# Side-chain swaps in a nanobody designed against HigB

The target is the endoribonuclease HigB from Brevundimonas.

Target sequence: MEIKSFKSKGLKALYKAEKGETVKDVPADLTKKLQAQLTLLQSASNIHQIVSMGMWKVHELKPKSSGKWSMWVTGNYRLTFWLDPDTNAISDVDLEDYH

Starting nanobody, numbered sequentially along the chain: QVQLVESGGGLVQPGGSLRLSCAASGFSISSYRVVFLGWFRQAPGQGLEAVAAIFIVSDYIYYADSVKGRFTISRDNSKNTLYLQMNSLRAEDTAVYYCAALIDTSPDGYYSELYWGQGTLVTVSS

Modelled complex:
């Protein structure tokens, strides 16, 4: 799916980074996992393909049909994004801290 | 011509071990076009569950919480083969296990396909 924008500057830098390369504002121990999650978002044809895999509790946030999606990173961190249902484009990819 | 062939399933008692193998052909499992290699399972009357996966570019290894510390995913690039070592098996691990590969098959268009093996049955019963 096309990733049009990032809300997180750290995730934007990580998306362009080399394999395993750490970046500012992204915890170093999450680098490989976040790179895998971003690669899956880019490589997947649609969100249902990702949901069917059953990894990282991928789901649409409430209210239903909000267009905002969440993927677990850790107990305290979520990877979030907006999904356009007409274009399958992803926007405002963010790393949310739920401390 | 991408093919994935699982083997190593069978009947085992609780607390036992099995090693699953997935022989790949038609592509190299070390190719940069491979997004991930993984094991999925489906228990009778249940949905599909991701068990473990290796993300090739990032070297990230995924495990489902239910299998962490008991299962180990690995690969042998020289044999073009993916493995799942299953230890301390429980009745709830009973399922058909599938090998899967997500591969970028269209370099010009960034199109990925998910390929599946035929599955191998694992039964954990006393």
């Amino acid at each position: 799916m096309e990733i049009k924008s990032f809300k997180s500057k750290g995730l934007k830098a990580l998306y362009k980074a080399e394999k395993g390369e750490t970046v500012k504002d992204v915890p170093a121990d999450l680098t490989k996992k976040l790179q895998a999650q971003l690669t899956l978002l880019q490589s997947a044809s649609n969100i249902h393909q990702i949901v069917s895999m059953g990894m990282w509790k991928v789901h649409e946030l409430k209210p239903k049909s909000s267009g905002k999606w969440s993927m677990w990173v850790t107990g305290n961190y979520r990877l979030t994004f907006w999904l356009d249902p007409d274009t399958n484009a992803i926007s405002d990819v963010d790393l949310e801290d739920y401390h | 011509q991408v093919q994935l062939v699982e083997s190593g399933g069978g009947l085992v008692q609780p607390g036992g071990s099995l090693r699953l193998s997935c022989a790949a052909s038609g592509f190299s499992i070390s190719s940069y076009r491979v997004v991930f290699l993984g094991w999925f399972r489906q228990a009778p009357g249940q949905g599909l569950e991701a068990v473990a996966a290796i993300f090739i570019v990032s070297d990230y290894i995924y495990y489902a919480d239910s299998v962490k510390g008991r299962f180990t995913i690995s690969r042998d690039n020289s044999k073009n083969t993916l493995y799942l070592q299953m230890n301390s098996l429980r009745a709830e691990d009973t399922a058909v296990y599938y090998c899967a590969a997500l591969i970028d098959t269209s370099p010009d268009g960034y199109y990925s396909e998910l390929y599946w093996g035929q599955g191998t049955l694992v039964t954990v019963s006393s």

All structures and binding outcomes described here come from computation, not from experiment.

Candidate 1. The swap L114F, in the nanobody's CDR3, ranks lower than the starting design, which remains the reference (the best design so far). L114 only grazes target Q49 and M53, whereas phenylalanine rests against both. The added contact brings no benefit, perhaps because the site accommodates a bulky ring poorly.

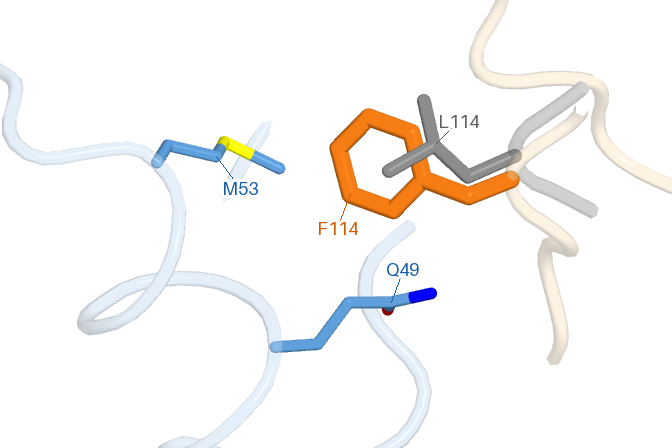
L114F beside target Q49 and M53, with the old side chain in gray, the new one in orange and target residues in blue. In every panel, a dashed line is a polar contact in that particular model; the description keeps to bonds found in a majority of the models.

Candidate 2. With Y60S in CDR2, predicted binding is much weaker. Y60 lies against target K32, K33, A36 and W56, while the serine variant cannot be placed reliably on the target. Serine is probably too small to cover this patch of helix and the neighboring tryptophan.

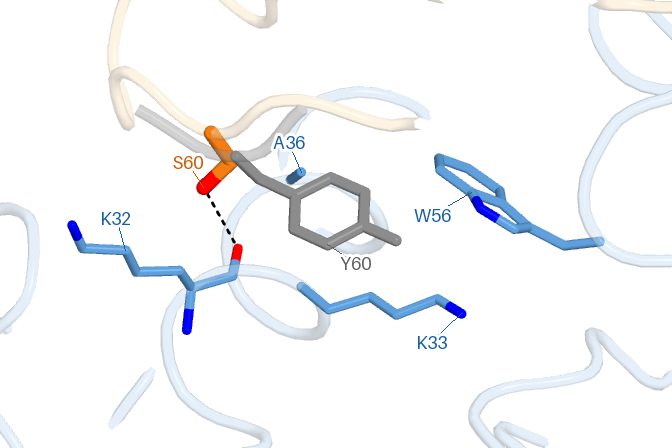
Y60S with target K32, K33, A36 and W56.

Candidate 3. Y60F is predicted to be harmless, ranking about level with the reference, which keeps its tyrosine. Phenylalanine meets the same four target residues, and contacts appear from binder F36 to target M55 and from binder Y110 to target Q42. This suggests that the ring matters at position 60 and the hydroxyl is dispensable.

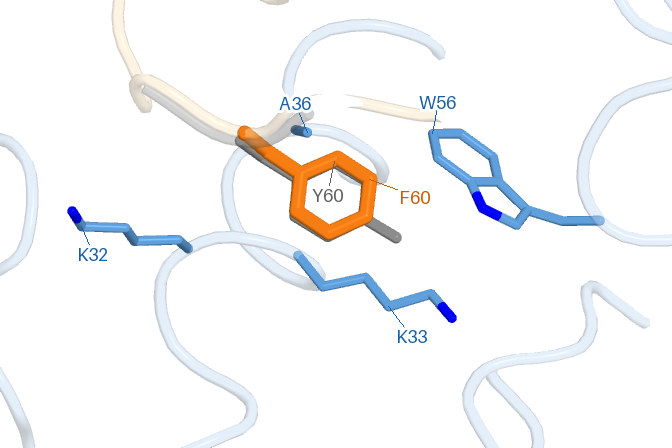
Y60F among target K32, K33, A36 and W56.

Candidate 4. Predicted affinity decreases with S58T in CDR2. Serine sits against K32, Q35 and A36 of a target helix, and threonine retains only the last two. Its extra methyl group may be awkward so close to the helix.

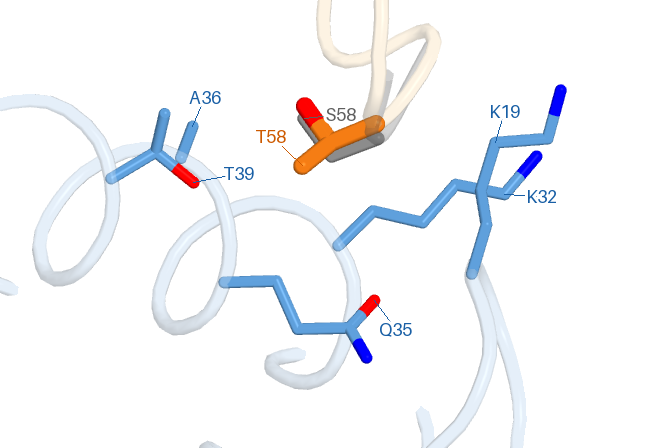
S58T near target K19, K32, Q35, A36 and T39.

Candidate 5. F36Y in CDR1, combined with Y60E, ranks far lower. In the reference, F36 contacts target M53 and Y60 covers the patch around target A36 and W56; the variant has no dependable bound arrangement. Losing the ring at position 60 could be enough, as candidate 2 suggests, so the effect of F36Y is unknown.

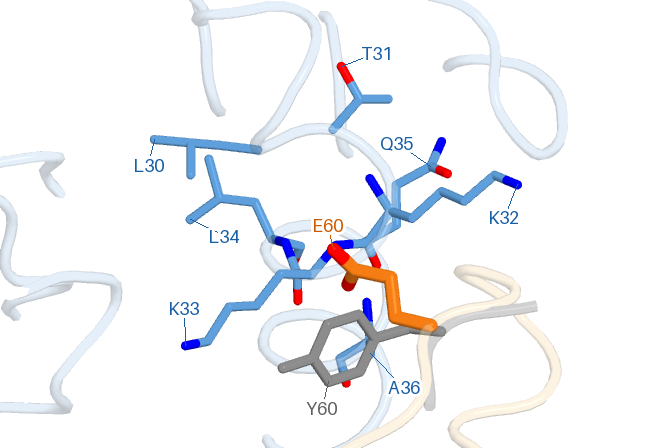
Y60E, overlaid on the reference pose, with target residues L30 through A36.

Candidate 6. Together, Y62I in CDR2 and L102N in CDR3 are predicted to be very harmful. Y62 leans on target M55 and W56, and L102 lightly brushes target L40, Q49 and M53. The variant's placement is too uncertain to assign new contacts. Both swaps may reduce nonpolar packing, but their effects cannot be separated.

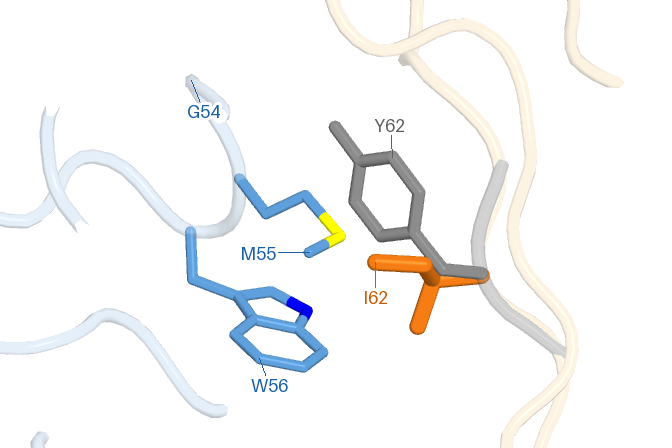
Y62I, superimposed on the reference pose, with target G54, M55 and W56.

Candidate 7. With V57S in CDR2, predicted binding is much stronger, and this candidate becomes the reference. Valine scarcely reaches target K19, and serine makes only marginal contact with K19 and T39. Elsewhere, binder F36 gains target M55. A polar residue may suit these polar neighbors better, although the contacts do not explain so large a gain.

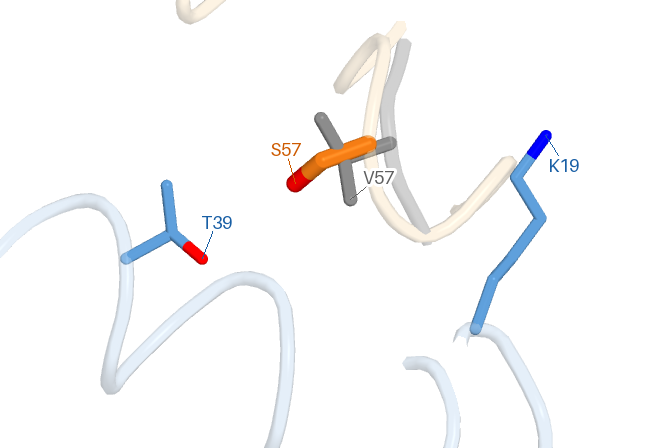
V57S beside target K19 and T39.

Candidate 8. S58P ranks lower than the new reference. Serine here contacts target Q35 and A36, and proline adds K19 and K32. However, binder D59 loses both its packing and its salt bridge with target K19. The rigid proline may reshape the loop at the expense of that charge pair.

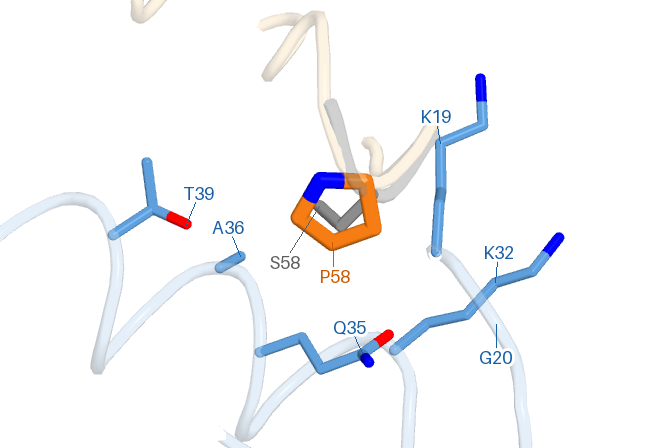
S58P with target K19, G20, K32, Q35, A36 and T39.

Candidate 9. Pairing Y62F with G109A in CDR3 decreases predicted affinity sharply. Phenylalanine preserves the contacts with target M55 and W56, but alanine loses glycine's faint contact with target Q42. The backbone-to-backbone hydrogen bond between binder S112 and target S43 also disappears. CDR3 may need glycine's flexibility, though the missing tyrosine hydroxyl could also be responsible.

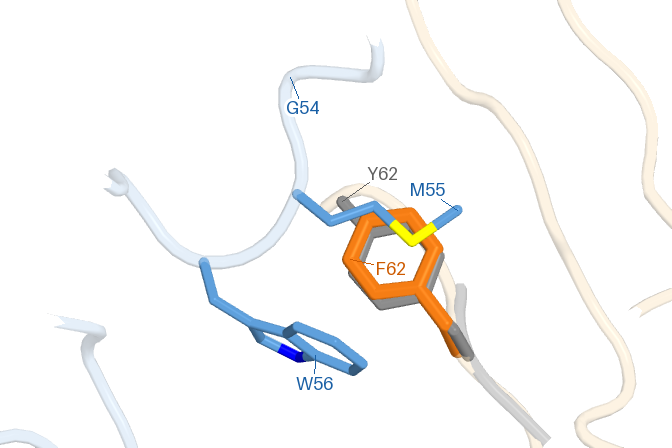
Y62F next to target G54, M55 and W56.

Candidate 10. The CDR2 swap D59W is predicted to be harmful. Aspartate both touches target K19 and forms a salt bridge with it, whereas tryptophan only lies against it. A large neutral surface appears to be a poor substitute for the complementary charge.

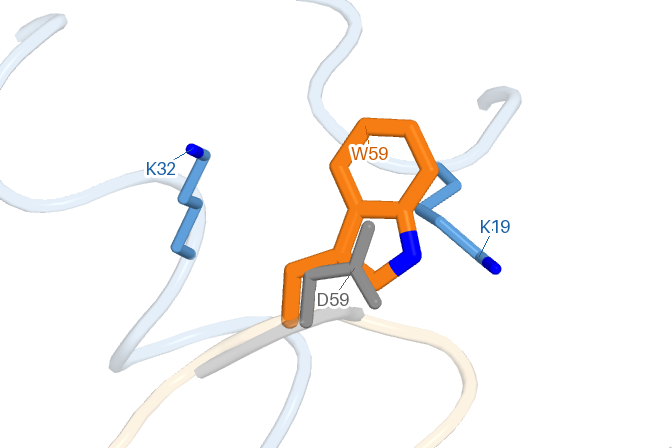
D59W with target K19 and K32.

Candidate 11. Predicted binding is far weaker when S58Q accompanies Y62V. Glutamine keeps serine's contacts with target Q35 and A36 and adds a hydrogen bond to T39. Valine still reaches target W56 but no longer M55. Binder D59 also loses target K19, salt bridge included, and binder Y60 loses target W56. These losses seem to outweigh the new bond, although neither swap can be blamed alone.

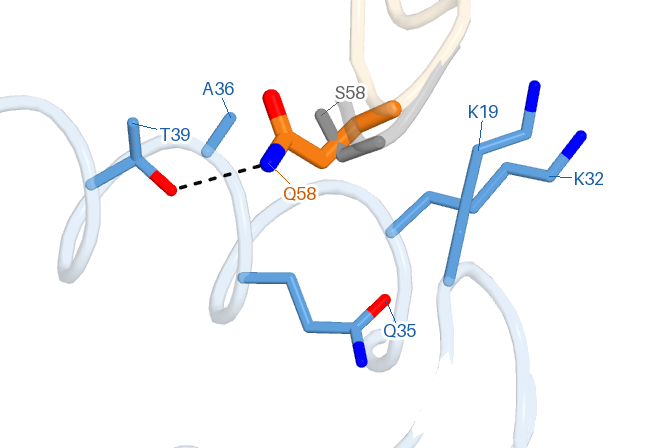
S58Q among target K19, K32, Q35, A36 and T39.

Candidate 12. S57R increases predicted affinity and is carried into the reference. Where serine only skims target K19 and T39, arginine settles against T39. Binder D104 also gains a hydrogen bond to target S43. The longer side chain plausibly adds reach while keeping the position polar.

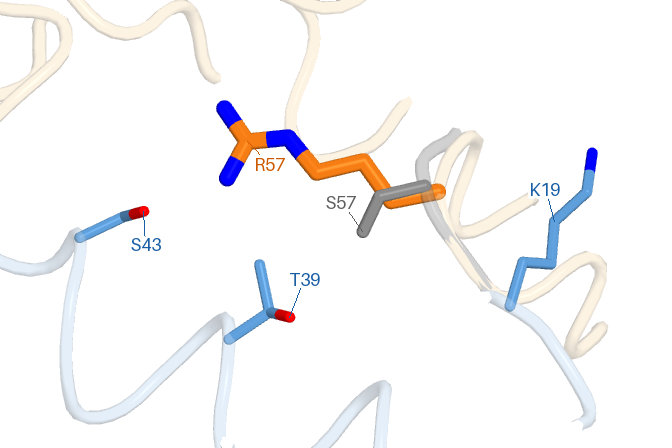
S57R near target K19, T39 and S43.

Candidate 13. The combination of D59Y and G109N ranks far lower. Tyrosine stays against target K19 but replaces the salt bridge with a hydrogen bond. Asparagine lacks glycine's slight contact with target Q42, and binder framework residue A50 parts from target M55. The result fits a preference for both the charge and the glycine, without isolating either.

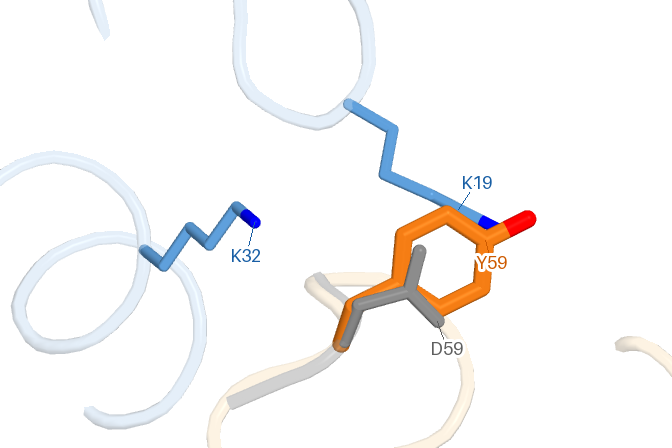
D59Y beside target K19 and K32.

Candidate 14. S112Y in CDR3 makes predicted binding weaker. S112 nestles against target S43, hydrogen-bonds to that residue's backbone through both its own backbone and its hydroxyl, and makes a backbone hydrogen bond to target S45. Tyrosine keeps only the packing. Binder F36 trades target M55 for L40, and binder A50 gains a backbone bond to target M53, while binder R57 and D104 lose target T39 and S43, respectively. The ring is probably too large for this close polar network.

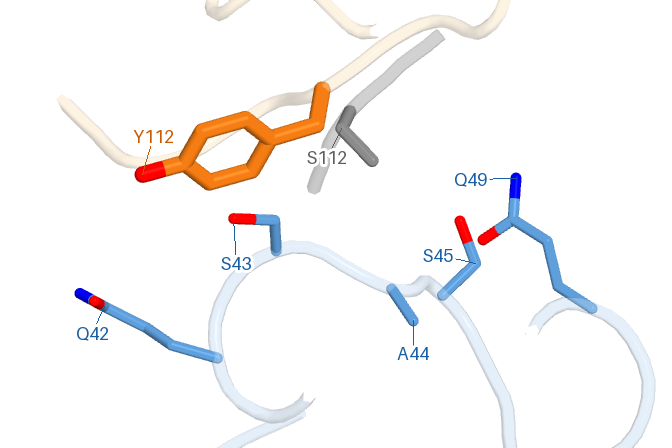
S112Y with target Q42, S43, A44, S45 and Q49.

Candidate 15. Y111S and L114T, both in CDR3, are jointly predicted to be helpful, and both enter the reference. Y111 hardly meets target S43 and S45, whereas serine forms a hydrogen bond to S45. Threonine, like leucine, stays at the fringe of target Q49 and M53, and binder S112 gains a hydrogen bond to Q49. Smaller polar residues may let the loop seat better, but the credit belongs to the pair.

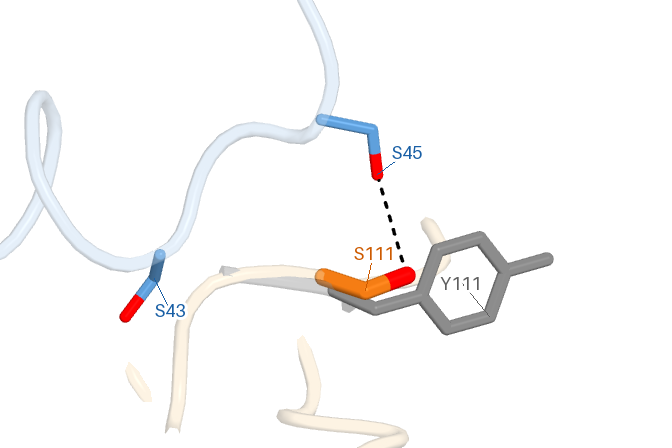
Y111S next to target S43 and S45.

Candidate 16. Predicted affinity decreases with R57Y plus G109E. Tyrosine gives up arginine's contact with target T39, instead resting on K19 and hydrogen-bonding to the backbone of A17. Glutamate finds no lasting partner where glycine grazes target Q42 and S43. Target S43 also loses its hydrogen bond with binder D104, along with its packing and backbone-to-backbone bond with binder S112. Disruption around S43 is a plausible cause, and either swap could contribute.

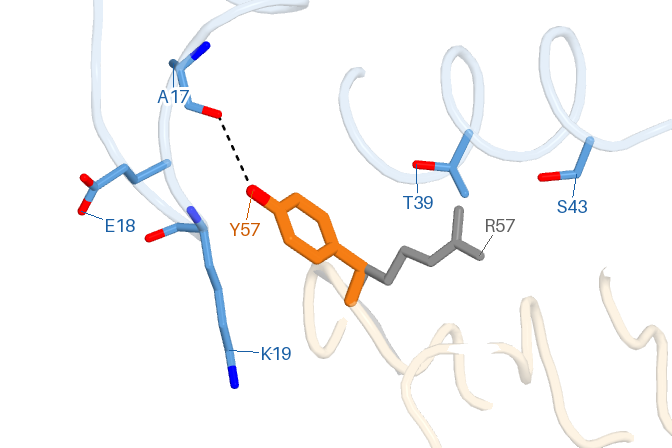
R57Y with target A17, E18, K19, T39 and S43.

Candidate 17. E113K in CDR3 leaves predicted binding essentially unchanged, and the reference keeps E113. Both side chains make only glancing contact with target Q49, which probably explains why reversing the charge matters so little.

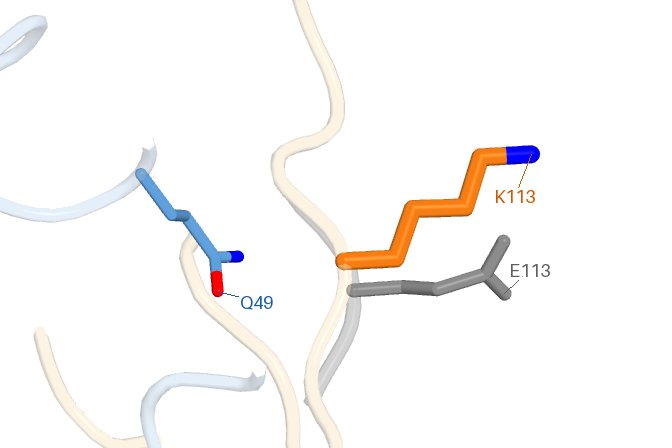
E113K beside target Q49.

The best design overall is candidate 15, which differs from the start by V57R, Y111S and L114T. It ranks far higher than the starting design, and its interface is predicted with confidence.

Final sequence: QVQLVESGGGLVQPGGSLRLSCAASGFSISSYRVVFLGWFRQAPGQGLEAVAAIFIRSDYIYYADSVKGRFTISRDNSKNTLYLQMNSLRAEDTAVYYCAALIDTSPDGYSSETYWGQGTLVTVSS

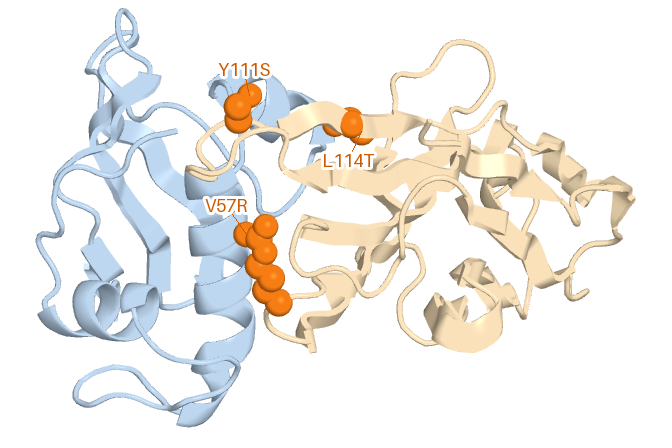
The whole final complex, with the target in pale blue, the binder in pale orange and the side chains that differ from the start as orange spheres.

Against this target, the predictions favor aromatic cover for the nonpolar surface formed by target A36, M53, M55 and W56. Binder F36, F40, F55, Y60 and Y62 supply it, helped by A50 and L102, although most of these are not tested singly. Position 60 accepts tyrosine or phenylalanine. Nearby, the favored binder residues are a polar one at 57, preferably arginine reaching target T39, a small serine at 58 against the helix, and an aspartate at 59 paired with target K19.

In CDR3, the predictions favor hydrogen bonds to target S43, S45 and Q49 from the short polar binder residues D104, S111 and S112, with T114 alongside. They disfavor removing the ring at 60, placing threonine or proline at 58, and introducing bulky aromatics at 59, 112 or 114. Every candidate that replaces binder Y62 or G109 also ranks lower, so both are safer kept, though that evidence comes only from paired swaps.